A phenylalanine, set among acidic residues in a helical stretch, marked the site on our target, a UbiC transcription regulator-associated domain-containing protein from Paraburkholderia. Beside it ran a strand from the very start of the chain.

The target sequence was: MLCVRKTIWMDDAPIMHDTTYLSPDIGNEVVDEFGERFVVDALVRHSIHVTKTHLVIDAAPASAEVEEIFGIPNGYPMLRRLYRMVTSDPGITVYGVLQAPFDRLACTVDFP

The binder, a nanobody, began as: EVQLVESGGGLVQPGGSLRLSCVGSGRDFNKMRHGWYRQAPGQEPEFLARILGNDVLVYADSVKGRFTISRDLAKSTVYLQMDYLKPEDTAVYYCNAREPGDKEEAWGQGTQVTVSS

Predicted starting complex, target first:
Amino acid sequence: MLCVRKTIWMDDAPIMHDTTYLSPDIGNEVVDEFGERFVVDALVRHSIHVTKTHLVIDAAPASAEVEEIFGIPNGYPMLRRLYRMVTSDPGITVYGVLQAPFDRLACTVDFP
Amino acid sequence: EVQLVESGGGLVQPGGSLRLSCVGSGRDFNKMRHGWYRQAPGQEPEFLARILGNDVLVYADSVKGRFTISRDLAKSTVYLQMDYLKPEDTAVYYCNAREPGDKEEAWGQGTQVTVSS
């Protein structure tokens, strides 16, 4: 498995941290695009389509790693979005964790 | 043409730390994708870490949390900080630089890391 780590910044401040796990078989050319675009966008450009997404939204205390990234106190409350994406390629499943300090971001969901 | 030179290897006890350095030269070093690999005797090369554009970092799961890749563009240098070293980390460590889009790669000569007590 590869572990892809990305910090998203706004106005010179970190707002989110994304950790993505995926098979190394996806190929270097696809992985290289993760520096330029979102994972789903990179997959689509290579004809790999997300067919199902499972989400868990929860809260947890920050780990030492994210404490350093965000400059927050030990155990600071984090909003987390855990995801698992099944793709059109049966050998490729993408999963990971998106985190933000609880007071910097919110999740919204619209229902019909 | 990019040339790469690794340093910082050596003998260390289990649980110890080392910082490997990879100094690059040549045009466009700072625009390449930099990574670290290792090879133990009789084994295939193992990917460890890579820096992508916008400082997106990629790690093999086997070294996540113990190894950290970073770079100093002003010094044309890429680093691998290795913590909590284990005997299984014994290998020759290579740095690599690759142009975006799977173009040609440059490799260093390697630096030996030995973890033993």

I number each chain sequentially, without an antibody scheme. Every structure and effect I describe came from a structural model, so take them as plausible predictions that nobody has verified.

At the outset, the nanobody's CDR2 lay along that strand, pairing backbone to backbone with target C3 and R5, and reached across to target F34. Arginines from CDR1 and CDR3 met target E36 and D32. Each round mutated the best design so far, which I call the baseline.

Where L52→D, V56→I and D102→G were made, in the first round, the binder's predicted affinity fell steeply. In CDR2, L52 had rested against target V31, D32 and F34, and V56 against target K6, F34 and G35. CDR3's D102 had sat near the like-charged target E29. The model could no longer place the binder reliably. An aspartate in a greasy patch beside target D32 was a plausible culprit, though not an isolated one. The baseline stayed.

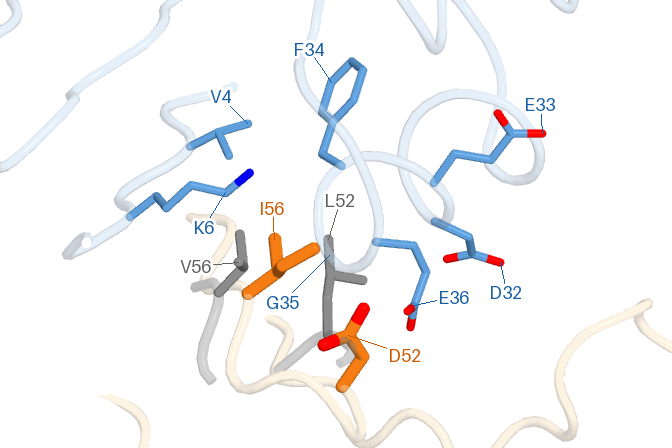
V56→I and L52→D are laid onto the earlier pose near target D32, F34 and G35, with old side chains gray, new ones orange and target residues blue. Here and below, any dashes link polar atoms that lie close in one sampled model; the discussion ignores those that don't recur across predictions.

Against the target, the G53→K, Y59→F and D102→E variant was predicted to perform better than the baseline. In CDR2, G53 had only grazed target G35 and E36, whereas lysine lay against both, bringing positive charge to an acidic surface. F59 kept the tyrosine's contacts with target C3 and R5. E102 made no lasting contact, ending the close approach to target E29, and binder R33 switched its salt bridge from target E36 to D32. No single mutation could claim the gain, and all three entered the baseline.

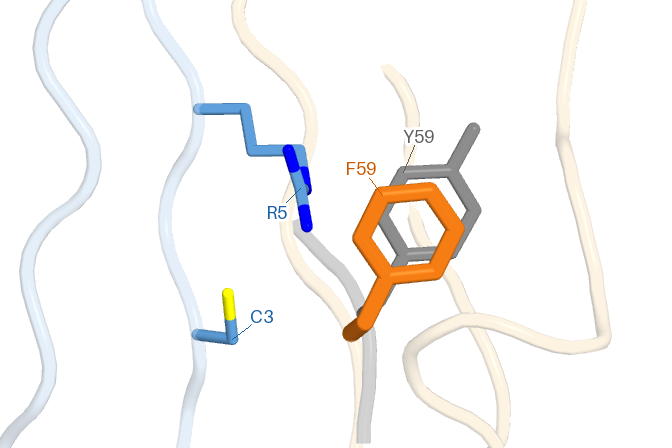
Y59→F is shown beside target C3 and R5.

As a result of V56→E, V58→A and F59→Y, a great deal of predicted affinity was lost. No dependable complex emerged. V58 had nestled against target L2, V4 and V31, so alanine probably left a hydrophobic gap, while glutamate put a charge where V56 had covered target F34. None was kept.

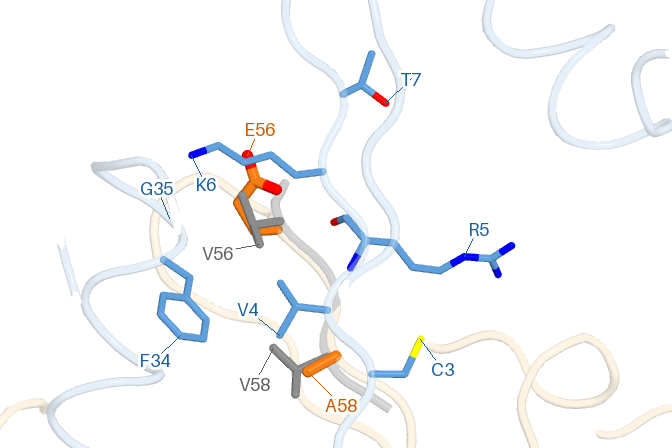
V56→E and V58→A are shown near target V4, K6, F34 and G35.

F59→Y alone, the model suggested, left the binder about as potent as the baseline. Either ring leaned on target R5, and the backbone hydrogen bond to target C3 persisted. Binder R98 gained a salt bridge to target D32 without evident benefit. The hydroxyl seemed to matter little, which pointed to the valine mutations in the previous round. F59 stayed.

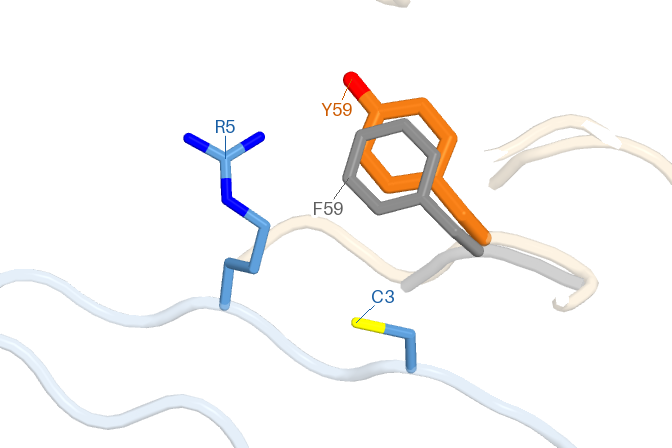
F59→Y is shown with target C3 and R5.

The computed verdict on L52→E, V56→R and F59→P was sharply reduced binding. The binder found no convincing position. L52, by then against target D32 and G35, and V56, over target F34, had both become charged. Proline also lacks the amide hydrogen that strand pairing uses, so it may have disturbed the link to target C3. All three were dropped.

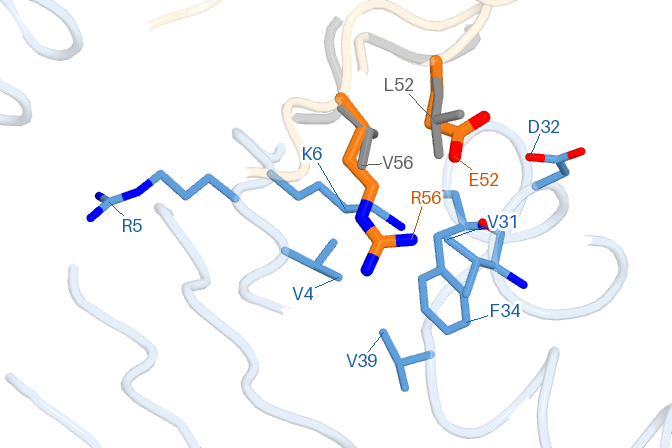
V56→R and L52→E are laid onto the earlier pose near target K6, D32 and F34.

Where F59→L was made, predicted affinity was essentially preserved. Leucine kept the backbone bond to target C3 but gave up the ring's contact with target R5, and binder K53 eased away from target G35. I inferred that an aromatic ring was dispensable here. The baseline was unchanged.

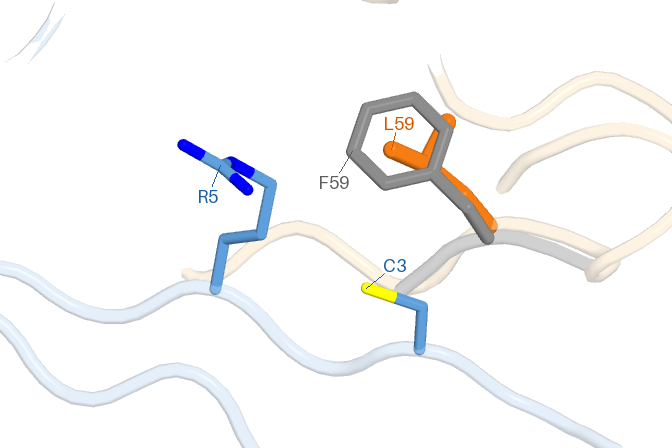
F59→L is shown next to target C3 and R5.

The N54→Y, V58→M and F59→N variant performed far worse than the baseline in the prediction. Its placement was too uncertain to show new contacts. Tyrosine replaced the small CDR2 residue that had hydrogen-bonded to the backbone of target G35, methionine brought a longer chain to target L2, V4 and V31, and asparagine removed the ring beside target R5. Any of these could have hurt, and none went forward.

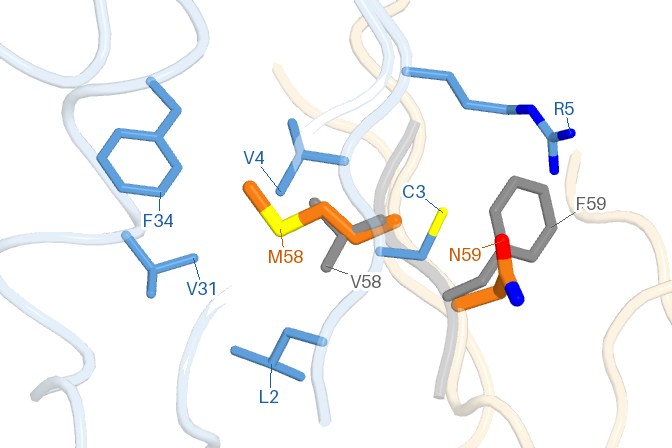
V58→M and F59→N are shown near target L2, C3, V4, R5 and V31.

With R50→K, L57→G and F59→E, much of the modelled affinity was lost. Yet K50, in CDR2, kept the arginine's hydrogen bond to target N28 and added contact with target V31. G57 and E59 kept their backbone bonds, and E59 even formed a salt bridge with target R5. These contacts did not explain the loss, though glycine might have loosened the binder's strand. The baseline stood.

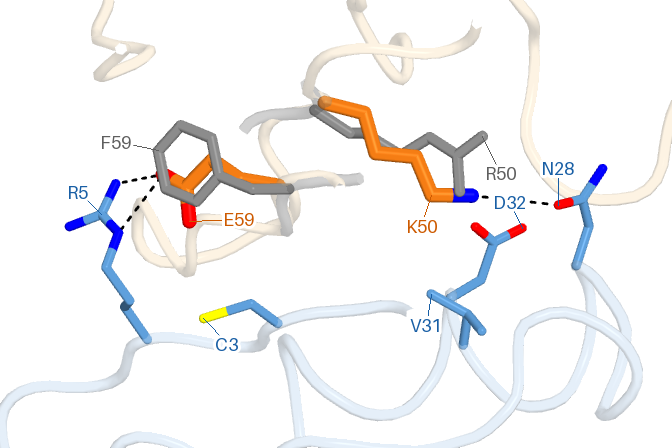
F59→E and R50→K are shown with target C3, R5, N28 and V31.

L52→M, N54→D and L57→Y were predicted to render the binder far less potent. The model settled on no trustworthy arrangement. L52 had touched target D32 and G35, N54 had bonded to the backbone of target G35, and L57 had paired with target R5. Aspartate cannot donate a hydrogen bond as asparagine does, and it brought negative charge toward an acidic helix, but its share of the damage was unknown. These were discarded.

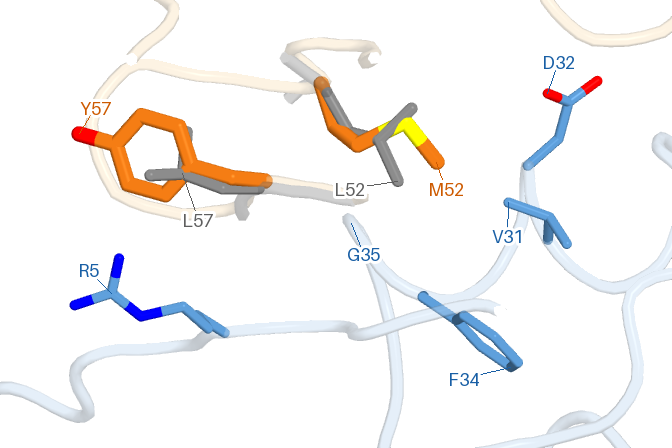
L52→M and L57→Y are shown near target R5, D32, F34 and G35.

For R50→Y, V56→H and F59→I, the model's verdict was greatly reduced binding. The complex was poorly defined. Rings had replaced R50, the partner of target N28, and the compact V56 beside target K6 and F34, so crowding was one possibility. Isoleucine also removed the ring against target R5, although leucine had been tolerated there. We kept the baseline.

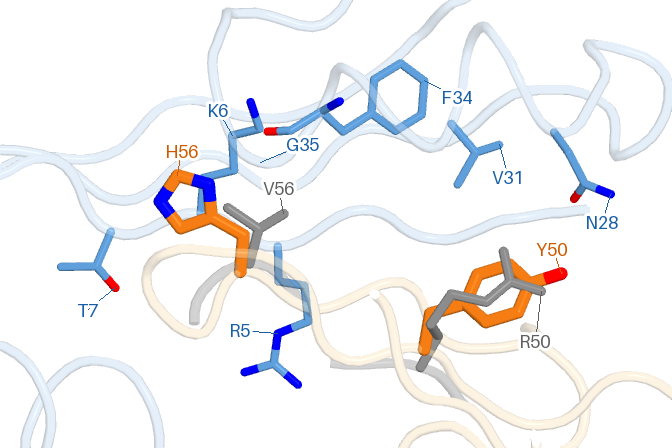
V56→H and R50→Y are shown near target K6, N28, F34 and G35.

Where K53→H was made, computed affinity dropped a long way. Lysine had lain along target G35 and E36, while histidine scarcely reached them, and a new salt bridge from binder R98 to target D32 did not compensate. This single mutation suggested that the position benefited from a long, positive side chain, since histidine is shorter and mostly neutral. K53 remained.

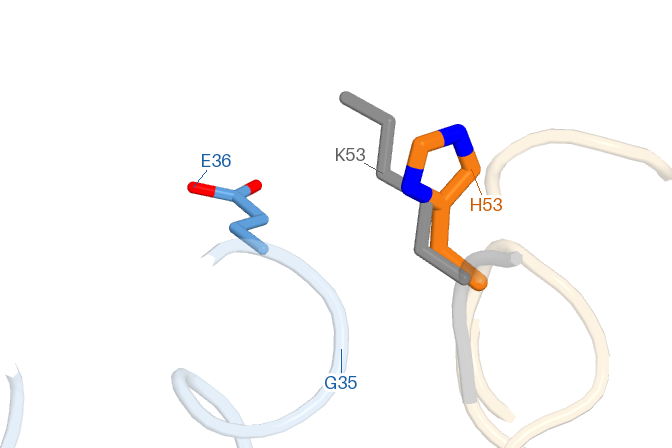
K53→H is shown beside target G35 and E36.

The R33→S variant was predicted to outperform the baseline. This CDR1 arginine had pressed against target D32 in a salt bridge, and serine only brushed it. Binder R98 now bridged to target D32 and lay against both it and target N28, while binder R50 lost its bond to target N28 and binder L52 left target D32. Perhaps two arginines had crowded one aspartate, although the R98 bridge had appeared before without a gain. S33 joined the baseline.

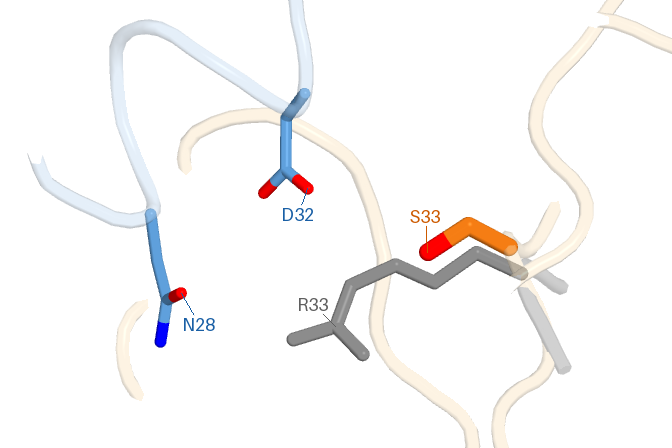
R33→S is shown near target N28 and D32.

As a result of N54→T, F59→W and P100→S, predicted affinity suffered a large loss. T54 kept the hydrogen bond to target G35 and moved snugly against it, and W59 lay against target C3 as well as R5. In CDR3, S100 skimmed target D32 and E36, as proline had. Binder K53 lost touch with target G35, but that had been harmless with F59→L, so the contacts offered no clear explanation. None was retained.

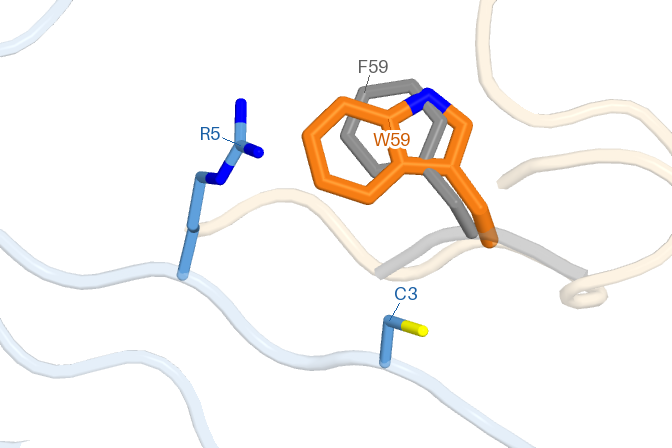
F59→W is shown with target C3 and R5.

L52→K, V58→F and G101→A left the binder, by prediction, much less potent than the baseline. No reliable binding geometry remained. Lysine put a charge where L52 had met target F34 and G35, and phenylalanine may have been too bulky for V58's place among target L2, V4 and V31. G101, in CDR3, had made no lasting contact. The baseline held.

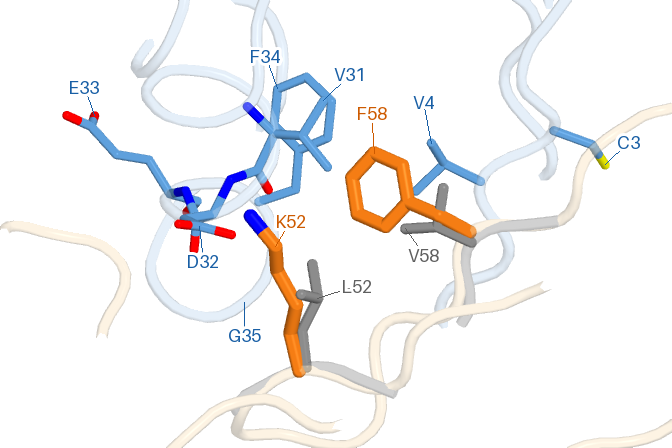
V58→F and L52→K are laid onto the earlier pose near target V4, V31 and F34.

The predicted verdict on P100→L was essentially unchanged binding. Proline had hardly met target D32 and E36, whereas leucine settled against both and against target E33, while binder K53 slipped off target G35. A greasy side chain may gain little from covering carboxylates. The mutation was not adopted.

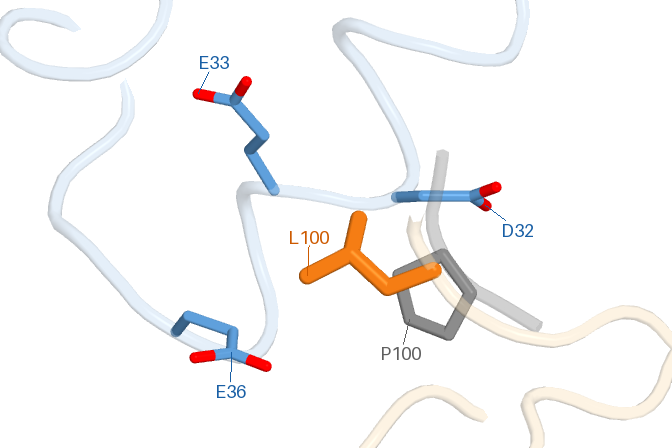
P100→L is shown beside target D32, E33 and E36.

Where M32→T, H34→M and P100→L were made together, predicted affinity climbed. L100 again lay against target D32, E33 and E36, and binder R98 lost some contact with target D32. Neither CDR1 position touched the target steadily, before or after. Since P100→L alone had been neutral, one or both CDR1 mutations presumably helped indirectly, perhaps by shaping the loops, possibly in concert with the leucine. All three entered the baseline.

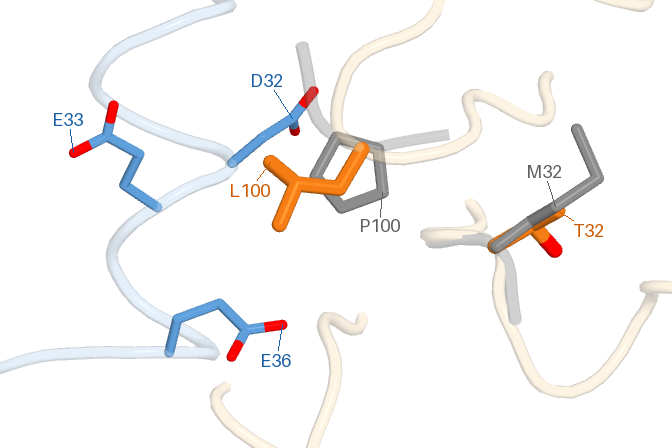
P100→L and M32→T are shown with target D32, E33 and E36.

Against the target, the S33→G, L52→R and L57→H variant was computed to perform far worse than the baseline. The model could not position it with any assurance. Glycine removed the hydroxyl of S33, which by then hydrogen-bonded to target D32. Arginine replaced the leucine against target F34 and G35, and histidine altered the residue paired with target R5. Their effects could not be separated, and none was kept.

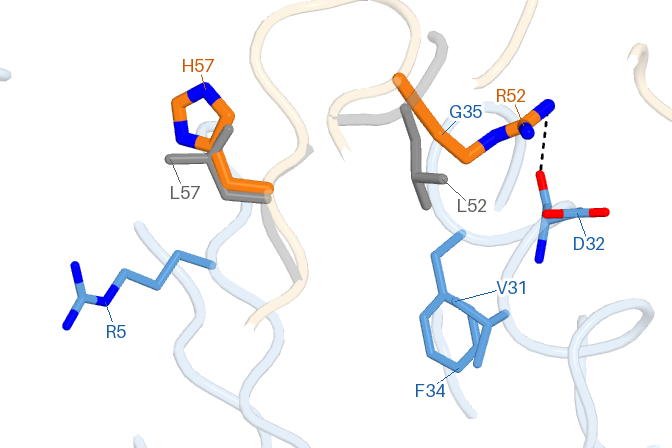
L52→R and L57→H are shown near target R5, D32, F34 and G35.

The best design overall therefore came from round sixteen and carried M32→T, R33→S, H34→M, G53→K, Y59→F, P100→L and D102→E. Its interface was modelled with confidence, and its predicted binding was far better than at the start.

Its sequence was: EVQLVESGGGLVQPGGSLRLSCVGSGRDFNKTSMGWYRQAPGQEPEFLARILKNDVLVFADSVKGRFTISRDLAKSTVYLQMDYLKPEDTAVYYCNARELGEKEEAWGQGTQVTVSS

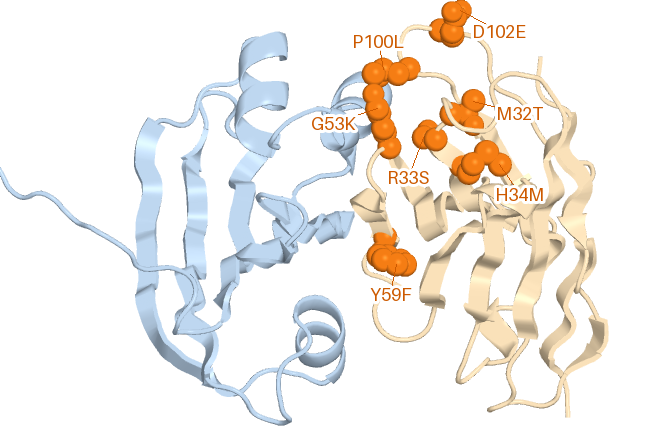
The final complex is shown with the target pale blue, the binder pale orange and side chains that differ from the start as orange spheres.

So what did this target want? The predictions favored a binder strand whose positions 57, 59 and 61 paired through their backbones with target R5, C3 and M1, with phenylalanine, tyrosine or leucine at 59. Framework F47 and K64 flanked that pairing, against target L2 and Y21 respectively. They favored keeping modest hydrophobic side chains, binder L52 and V56 against target F34, and binder V58 against target L2, V4 and V31.

Along the acidic helix, they favored binder K53 in a salt bridge with target E36, N54 bonded to the backbone of target G35, and R98 bridging to target D32, with a small serine at binder position 33 in place of a second arginine.

They argued against histidine at binder position 53 and, more tentatively, against charge at 52 or 56, resizing 58, and glycine or proline in the pairing strand, since those mutations only ever came with others. And added contacts alone were no guarantee of better predicted binding.